**Supplementary note: serial mutation of a nanobody against the ribonuclease P protein component**

The target is the ribonuclease P protein component from Syntrophothermus, and the binder is a nanobody (VHH).

Target sequence: MLKSDQRLRKRKDFEKVYSKGKKVFGRYLILYVGENAAGKNRYGIVASKKVGKAVIRNKSRRRVREVARTLDSKLRQGYDVIVIVKPLCREADFASVKSDYERLLKRSKLLK

Starting nanobody sequence, the first reference: EVQLVESGGGLVQAGGSLRLSCVASGIGPNLEFMAWYRQPPGNERDWVATILIELLLYADSVKGRFTVSRDNAKNTLYLQMNSLEPEDTATYYCWDIEDAIWGQGTLVTVSS

This is the structural model for those sequences.
Amino acid sequence: MLKSDQRLRKRKDFEKVYSKGKKVFGRYLILYVGENAAGKNRYGIVASKKVGKAVIRNKSRRRVREVARTLDSKLRQGYDVIVIVKPLCREADFASVKSDYERLLKRSKLLK
Amino acid sequence: EVQLVESGGGLVQAGGSLRLSCVASGIGPNLEFMAWYRQPPGNERDWVATILIELLLYADSVKGRFTVSRDNAKNTLYLQMNSLEPEDTATYYCWDIEDAIWGQGTLVTVSS
């Protein structure tokens, strides 16, 4: 489970990522990545209604949140990461989502 | 296959207002993840505003003056621009985040 202080919540923090951050596009996910001053990574996970009804969207977000938790220790710290869940993600298993996320982390240079 | 067409640009005096429109067409447009960018003459594209589902995000330079909204029945994204300044002169583009598609742009010129 991601800790409370690893959740990106404030509107102004999202705005910083969009203003100065890097965007990378994957099969299942889109990442927006920007530096922060908190010294640790924070994650905002967003899924559109195209992913499905609430139950499906919540399952998809939960899977992505678990993937992010498992990889956090392998990342450089001090970044805010917005993860947009694409509709195809609802059909993907955990390993496929994790592989996609790892590729995007490499492109955004967050992997140690 | 999503296509985006911006309109509503033109010449306006400082202090004036304009409303830009971005009409989305094609298979399955979704206005939940949309953004406005602008490119001042001779400069790079700058982020202006983003919609993430219900979350509305703005660049500091436009807060309090610009409002983004959408009409899902018309598949149209709007940018209401008030209290325009000469520094707002730019070509304005809408951006579909999920499909990675730019519109063609609409020119806004603000004279002093």
């Amino acid at each position: 489970m991601l800790k409370s202080d690893q959740r990106l919540r404030k509107r102004k923090d999202f705005e910083k990522v969009y203003s100065k951050g890097k965007k990378v596009f994957g099969r299942y996910l889109i990442l927006y990545v920007g530096e922060n001053a908190a010294g640790k990574n924070r994650y905002g996970i967003v899924a559109s209604k195209k992913v499905g009804k609430a139950v499906i969207r919540n399952k998809s977000r939960r899977r992505v949140r678990e993937v992010a938790r498992t990889l956090d220790s392998k990342l450089r710290q001090g970044y805010d990461v917005i993860v947009i869940v694409k509709p195809l993600c609802r059909e993907a298993d955990f390993a496929s989502v994790k592989s996609d996320y790892e590729r995007l982390l490499k492109r955004s240079k967050l992997l140690k | 296959e999503v296509q985006l067409v911006e309109s509503g640009g033109g010449l306006v005096q400082a202090g004036g207002s304009l409303r830009l429109s971005c009409v989305a067409s094609g298979i399955g447009p979704n206005l939940e993840f949309m953004a406005w960018y602008r490119q001042p003459p001779g400069n790079e594209r700058d982020w202006v505003a983003t919609i993430l589902i219900e979350l509305l995000l703005y660049a500091d330079s436009v807060k309090g003056r610009f409002t983004v909204s959408r009409d899902n029945a018309k598949n149209t994204l709007y940018l209401q621009m008030n209290s325009l300044e000469p520094e707002d002169t730019a070509t304005y583009y809408c951006w579909d985040i999920e499909d990675a598609i730019w519109g063609q742009g609409t020119l806004v010129t603000v004279s002093s």

Structures and outcomes alike are computed, not measured: a model generated each interface, and the effect on binding was predicted by scoring it. Residues are numbered sequentially along each chain shown, not by an antibody scheme.

Trial 1. The mutation was L to I at position 52, in CDR2 of the nanobody. Its predicted effect was negative, so the starting design stayed the reference. In that design, L52 lay against Y18 of the target. The model did not place the mutated interface with confidence, so the fate of this contact cannot be read. Leucine and isoleucine are alike in size and polarity, and the contacts do not explain the result.

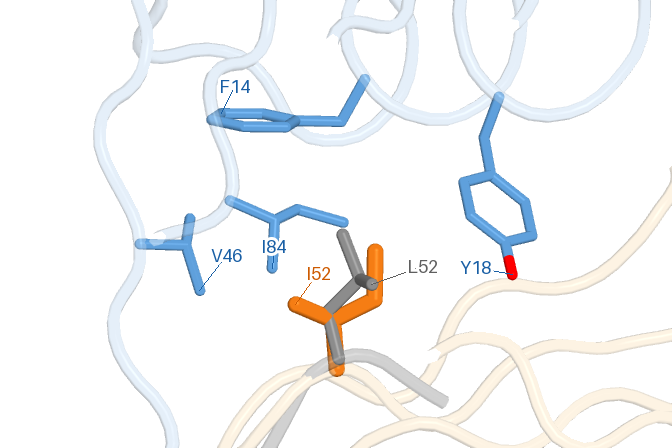
Close-up of L to I at position 52, with the old side chain in gray, the new one in orange and target residues F14, Y18, V46 and I84 in blue. Each close-up shows one of several predicted models, with close polar atoms joined by dashes; the discussion ignores those that don't recur across predictions.

Trial 2. F was changed to I at position 33, in CDR1. The predicted effect was strongly positive, and the mutation was carried into the reference. F33 had packed against V46, A47, S48 and I84 of the target, whereas I33 kept only S48 and I84. Around it, the binder's L52 moved its contact from Y18 to V46, I53 gained S48, and L55 lost R11. A plausible reason is size: the smaller side chain stays hydrophobic and may leave its neighbors more room to settle.

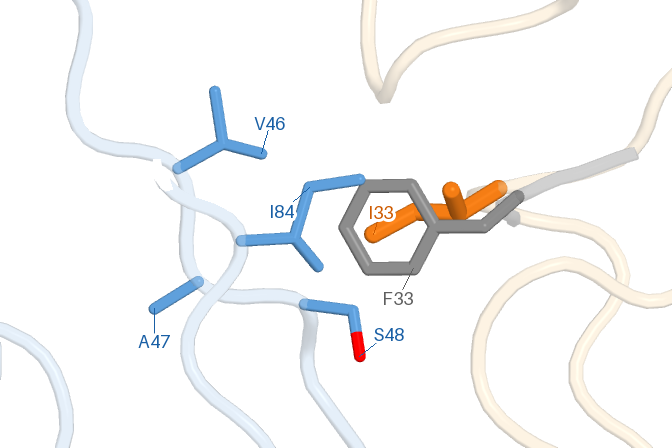
Close-up of F to I at position 33, with target residues V46, A47, S48 and I84.

Trial 3. At position 53, in CDR2, I was replaced by H. A strongly negative effect was predicted, and the reference did not change. Both side chains touched S48 of the target. With H53 in place, the binder's E32 formed a salt bridge with K49 and I33 reached V46, but Y37 lost its hydrogen bond to K23, and the binder's D60 came close to E15, which has the same charge. The polar histidine probably suits this site less well than a purely hydrophobic side chain, and the gains nearby did not make up for it.

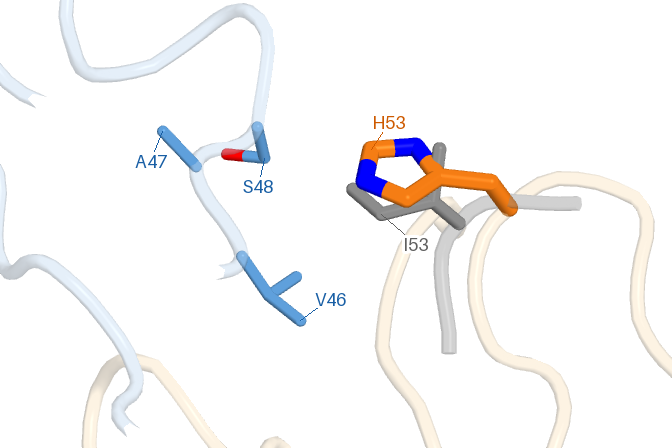
Close-up of I to H at position 53, with target residues V46, A47 and S48.

Trial 4. This trial made the mutation E to Y at position 98, in CDR3. Almost no change was predicted, and E98 was kept. E98 had hydrogen-bonded to S48 of the target. Y98 kept that bond, added one to the backbone of V85, and packed against S48, K50, I84, K86 and P87. The binder's I97 also gained contact with F25 and I30. So much new contact without a predicted benefit may reflect a trade, in which the larger surface was offset by the loss of a negative charge close to target lysines.

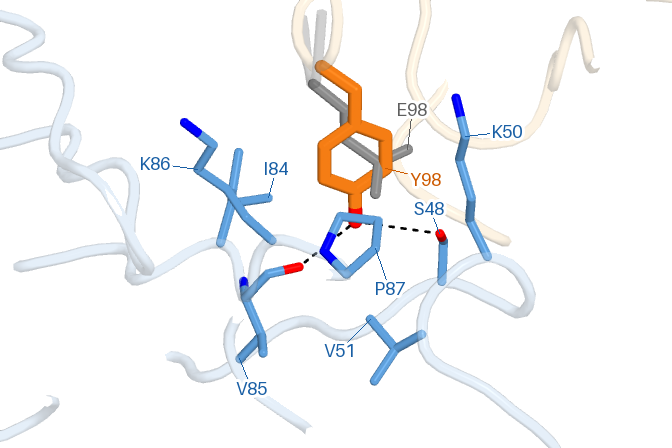
Close-up of E to Y at position 98, with target residues S48, K50, V51, I84, V85, K86 and P87.

Trial 5. The mutation was I to E at position 97, also in CDR3. The predicted effect was positive, and E97 joined the reference. I97 had packed against Y32 of the target. E97 still packed there, extended its contact to I84, and formed a hydrogen bond to Y32. The likely reason is that glutamate adds a polar interaction while keeping contact with the hydrophobic surroundings, and its negative charge suits a target surface rich in lysine and arginine.

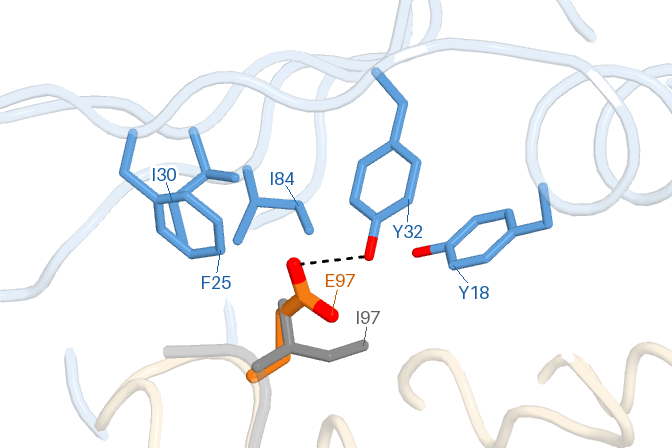
Close-up of I to E at position 97, with target residues Y18, F25, I30, Y32 and I84.

Trial 6. Three mutations were made together: E to G at position 32 (CDR1), I to P at position 53 (CDR2) and A to E at position 100 (CDR3). Their combined effect was predicted to be positive, and all three entered the reference. E32 had packed against S48 and K49 and hydrogen-bonded to the backbone of K49, while G32 made only slight contact with S48 and K50. P53 kept the contacts of I53 with V46 and S48. A100 had only grazed F25, but E100 packed against it and formed a salt bridge with K86. Elsewhere in the binder, N30 moved from K50 to K49, E98 gained P87, I33 lost S48 and L52 lost V46. The new salt bridge is the most obvious candidate for the gain, but the trial does not separate the three mutations.

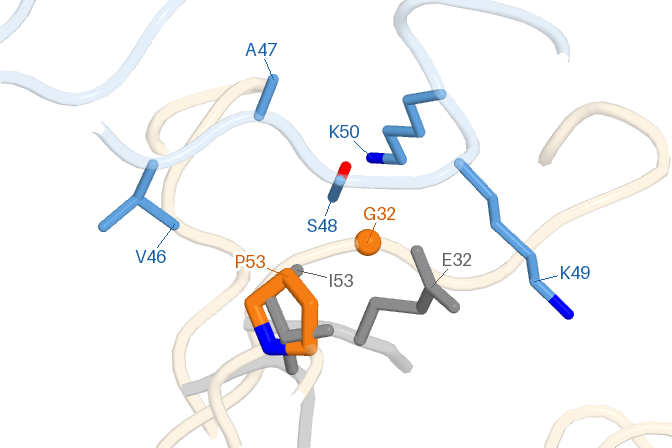
Close-up of I to P at position 53 and E to G at position 32, with target residues V46, A47, S48, K49 and K50.

Trial 7. Position 97 was mutated from E back to I, now alongside the mutations of trial 6. The predicted effect was negative, and E97 stayed in the reference. E97 had packed against I30, Y32 and I84 of the target and hydrogen-bonded to Y32. I97 had only light contact with Y18, F25, I30, Y32 and I84, and could not make that bond through its side chain. The binder's Y37 also lost its hydrogen bond to K23, although I33 gained S48 and W95 gained K23. This agrees with trial 5: a polar, acidic side chain appears to suit this position better than a hydrophobic one.

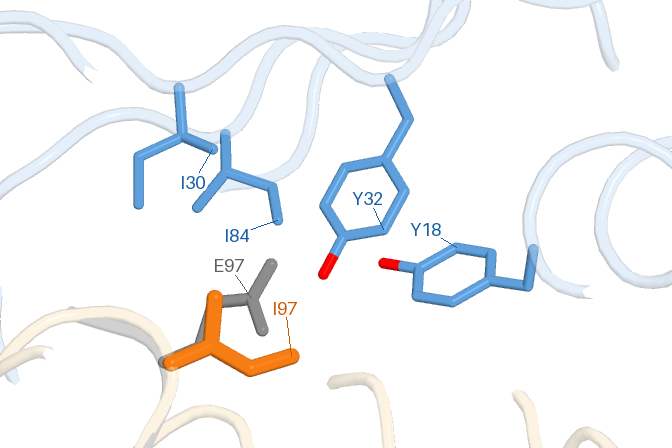
Close-up of E to I at position 97, with target residues Y18, I30, Y32 and I84.

Trial 8. G to R at position 32 (CDR1), L to I at position 56 (CDR2) and Y to H at position 58 (CDR2) were tested together. A strongly negative effect was predicted, and the reference was unchanged. In the reference, G32 lightly touched S48 and K50 of the target, while L56 and Y58 hydrogen-bonded through their backbones to R11 and E15. The mutated interface was not modelled confidently, so its contacts cannot be compared. Arginine at position 32 would bring a positive charge toward K50, a possible source of repulsion, but the loss cannot be assigned to any one mutation.

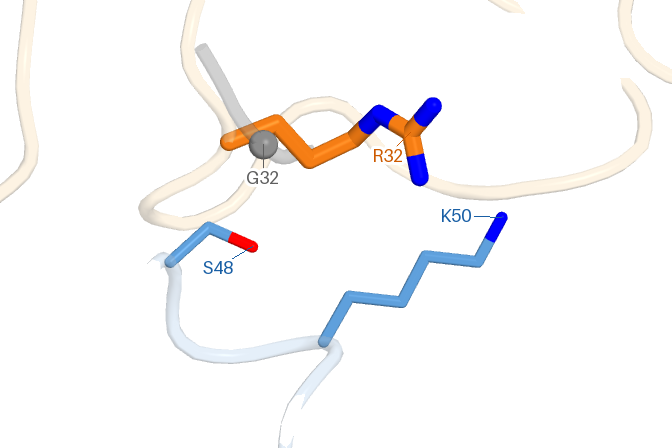
Close-up of G to R at position 32, with target residues S48 and K50.

Trial 9. The mutations were G to Y at position 32 (CDR1), L to Y at position 52 and L to K at position 55 (both CDR2). Together they had a strongly negative predicted effect, and none was kept. G32 had made only slight contact with S48 and K50 of the target, L52 had packed against F14, and L55 against R11 and F14. Again the model gave no reliable placement for the mutated interface. Lysine at position 55 would put a positive charge where a hydrophobic side chain had met R11, which may have contributed, though the two tyrosines cannot be ruled out.

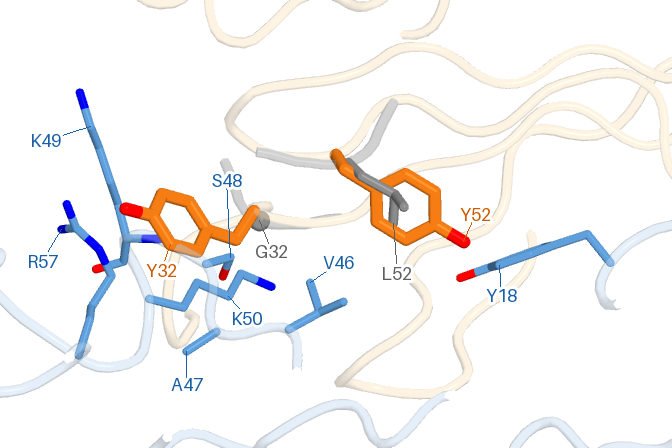
Close-up of G to Y at position 32 and L to Y at position 52, laid onto the earlier design's pose, with target residues Y18, V46, A47, S48, K49, K50 and R57.

Trial 10. L was changed to V at position 56, in CDR2. The predicted effect was close to neutral, and L56 was retained. Before and after the mutation, the residue's contact with the target was a hydrogen bond from its backbone to R11. Because the side chain does not make that bond, exchanging one hydrophobic side chain for a slightly smaller one would be expected to matter little.

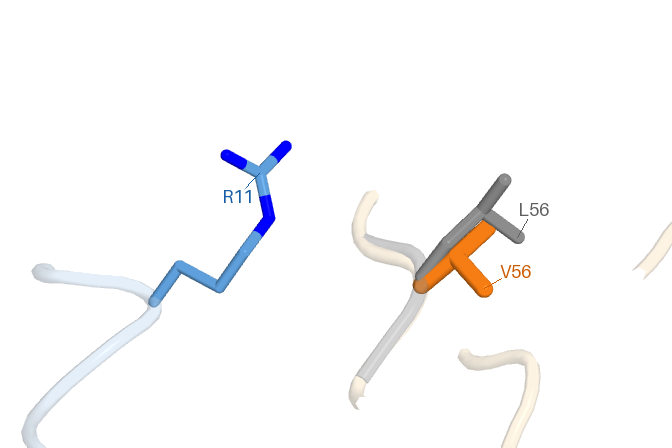
Close-up of L to V at position 56, with target residue R11.

Trial 11. At position 31, in CDR1, L was mutated to F. Essentially no effect was predicted, and the reference kept L31. Leucine had made only marginal contact with K50 of the target, and phenylalanine made similarly marginal contact with K49 and K50. The larger aromatic ring found no substantial new surface, which fits the neutral result.

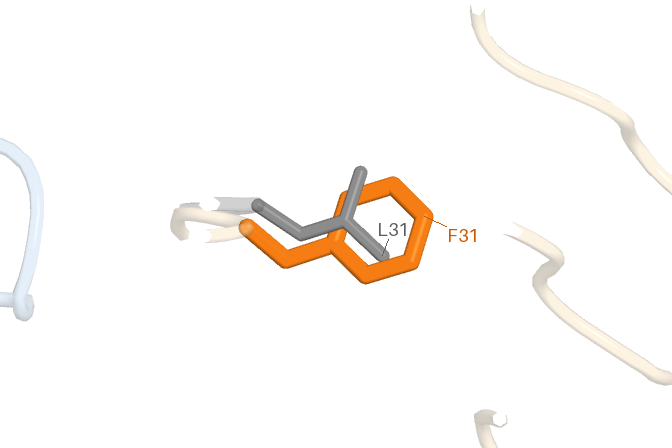
Close-up of L to F at position 31; no target residue is close enough to be drawn.

Trial 12. L to F at position 31 was combined with I to V at position 33 (both CDR1) and L to I at position 56 (CDR2). The predicted effect of the set was again about neutral, and the reference stood. F31 made slight contact with S48, K49 and K50 of the target. I33 had packed against I84, while V33 touched Y18, V46, S48 and I84 only lightly. I56 kept the backbone hydrogen bond to R11. All three mutations preserve hydrophobic character, which may be why the set was tolerated, although small opposing effects could be hidden within it.

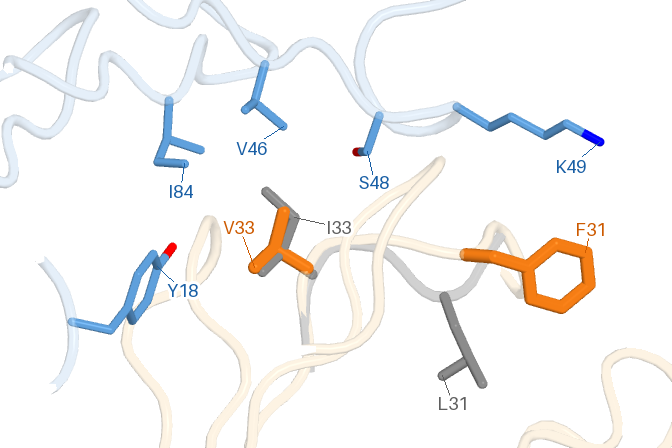
Close-up of I to V at position 33 and L to F at position 31, with target residues Y18, V46, S48, K49 and I84.

Trial 13. The mutation was E to K at position 98, in CDR3. Its predicted effect was strongly negative, and E98 remained. E98 had hydrogen-bonded to S48 of the target and packed against K50 and P87. No trustworthy arrangement was modelled for K98, so its contacts are unknown. Charge offers a likely reason: lysine replaces a negative group with a positive one beside K50. The neutral tyrosine of trial 4 had been tolerated here.

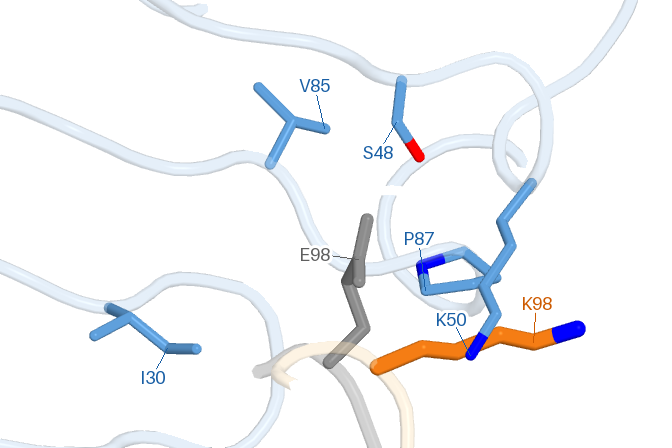
Close-up of E to K at position 98, laid onto the earlier design's pose, with target residues I30, S48, K50, V85 and P87.

Trial 14. E was replaced by R at position 97, in CDR3. The prediction was strongly negative, and the reference held. The direct contacts were unchanged: both side chains packed against I30, Y32 and I84 of the target and hydrogen-bonded to Y32. The binder's I33 even gained V46. Since contact was preserved, the reversal of charge is the likelier reason, as arginine adds a positive group against an already basic surface.

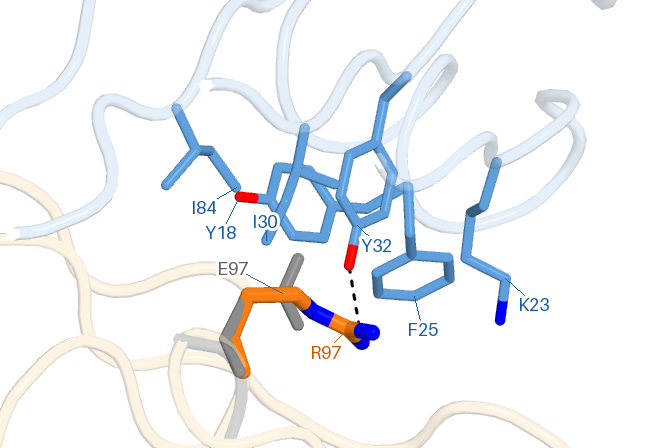
Close-up of E to R at position 97, with target residues Y18, K23, F25, I30, Y32 and I84.

Trial 15. Three mutations were combined: L to E at position 31, I to M at position 33 (both CDR1) and L to S at position 57 (CDR2). The set had a strongly negative predicted effect and was not adopted. L31 had barely met K50 of the target, I33 had packed against I84, and L57 had packed against F14, E15 and Y18. The mutated interface could not be modelled with confidence. Serine is smaller and more polar than leucine and would be expected to give up hydrophobic contact at position 57, but the shares of the three mutations remain unknown.

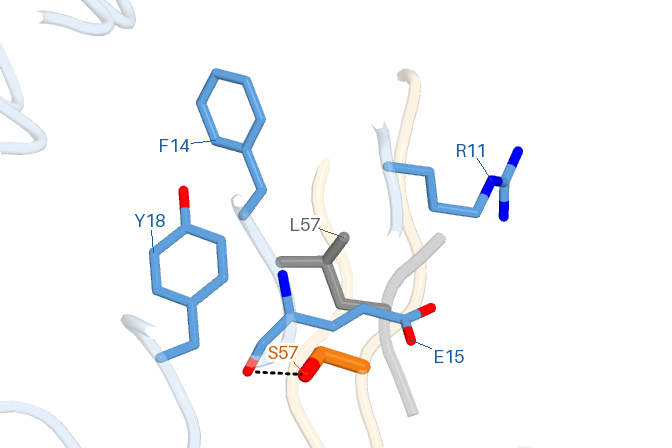
Close-up of L to S at position 57, with target residues R11, F14, E15 and Y18.

Trial 16. L was mutated to I at position 55, in CDR2. Little or no effect was predicted, and L55 was kept. L55 had packed against R11 and F14 of the target, whereas I55 packed against R11 alone. Hydrophobic character and overall size were maintained, which may explain why losing the contact with F14 carried no clear predicted cost.

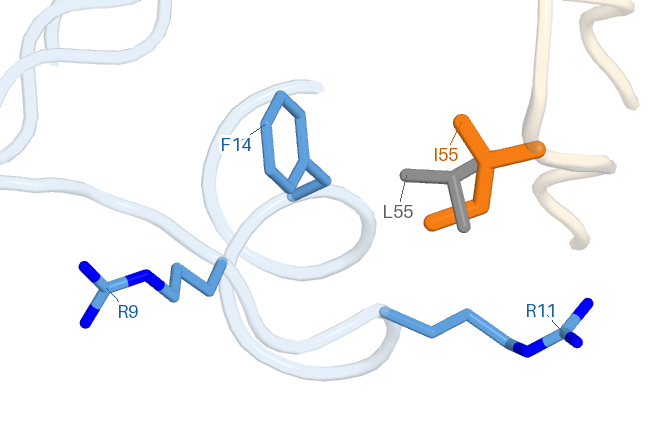
Close-up of L to I at position 55, with target residues R9, R11 and F14.

Trial 17. G to R at position 32 (CDR1), L to T at position 52 (CDR2) and D to L at position 96 (CDR3) were introduced together. The predicted effect was strongly negative, and the reference was left as it was. R32 packed against K50 of the target, T52 exchanged F14 for V46, and L96 had no stable contact in place of D96's salt bridge with K50. Elsewhere in the binder, N30 gained K50 and L31 gained contact with K49, including a hydrogen bond between backbones, while I33 lost I84, P53 lost V46 and E98 lost K50. Losing an acidic partner for K50 while adding a positive charge beside it is a plausible reason, though the trial does not isolate either change or the one at position 52.

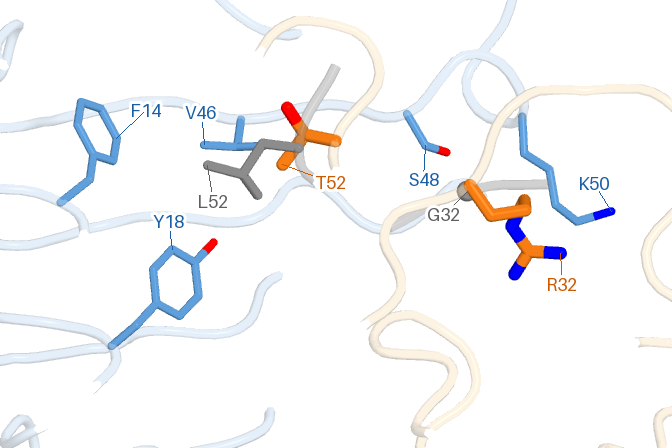
Close-up of L to T at position 52 and G to R at position 32, with target residues F14, Y18, V46, S48 and K50.

Trial 18. The mutation was W to F at position 95, in CDR3. The predicted effect was negligible, and W95 stayed. Both side chains packed against F25 of the target. Nearby, the binder's E97 gained packing and a hydrogen bond with Y18 but lost its contact with I84. Phenylalanine is smaller than tryptophan but still aromatic and hydrophobic, which may be what the contact with F25 requires.

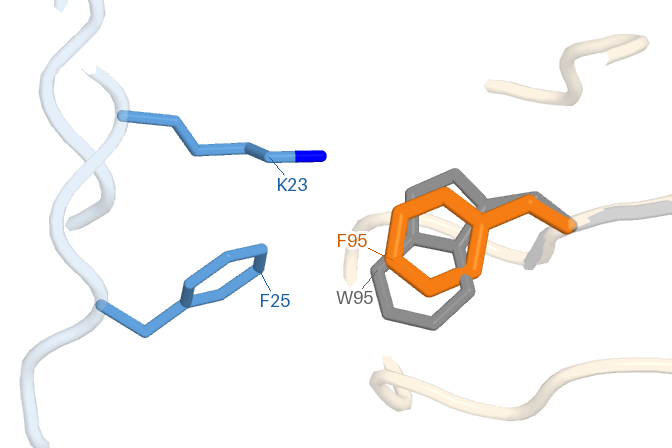
Close-up of W to F at position 95, with target residues K23 and F25.

The best design overall was the reference set in trial 6. It differs from the start by E to G at position 32, F to I at position 33, I to P at position 53, I to E at position 97 and A to E at position 100. Its predicted improvement over the start was large, and its interface was modelled with confidence.

Final nanobody sequence: EVQLVESGGGLVQAGGSLRLSCVASGIGPNLGIMAWYRQPPGNERDWVATILPELLLYADSVKGRFTVSRDNAKNTLYLQMNSLEPEDTATYYCWDEEDEIWGQGTLVTVSS

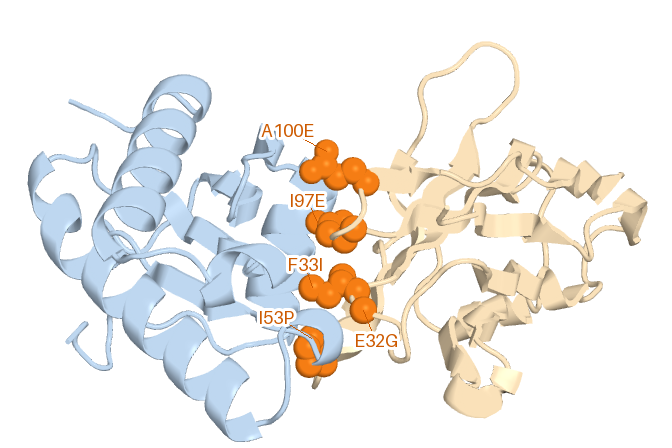
The whole final complex, with the target in pale blue, the binder in pale orange and the side chains that differ from the start as orange spheres.

What the predictions favor for this target is a binder that pairs a hydrophobic CDR2 with an acidic CDR3. In CDR2, L52, L55 and L57 meet F14, Y18 and R11 of the target, with L57 also touching E15. Position 55 accepted isoleucine, but position 52 did not. Polar or charged replacements at these positions appeared only in combinations that failed, so their individual costs are uncertain. Position 53 favored a hydrophobic residue over histidine, while the benefit of proline itself was not isolated. At position 56 the backbone makes the contact, and other aliphatic side chains were tolerated.

In CDR1, position 33 favored a modest aliphatic side chain over phenylalanine. Position 31 contributed little, and leucine and phenylalanine served equally well. Larger side chains at position 32 appeared only in failed combinations, so caution there is reasonable but unproven.

In CDR3, an aromatic residue at position 95 suits F25. Glutamate at position 97 has the firmest support, having outperformed isoleucine in two backgrounds and arginine in one. Position 98 accepted glutamate or tyrosine but not lysine. D96 and D99 form salt bridges with K50, and E100 forms one with K86; these fit the basic surface, though none was tested alone. The clearest thing to avoid is positive charge at positions 97 and 98. The target's E15 is a local exception, where the binder's K63 forms a salt bridge that was never varied.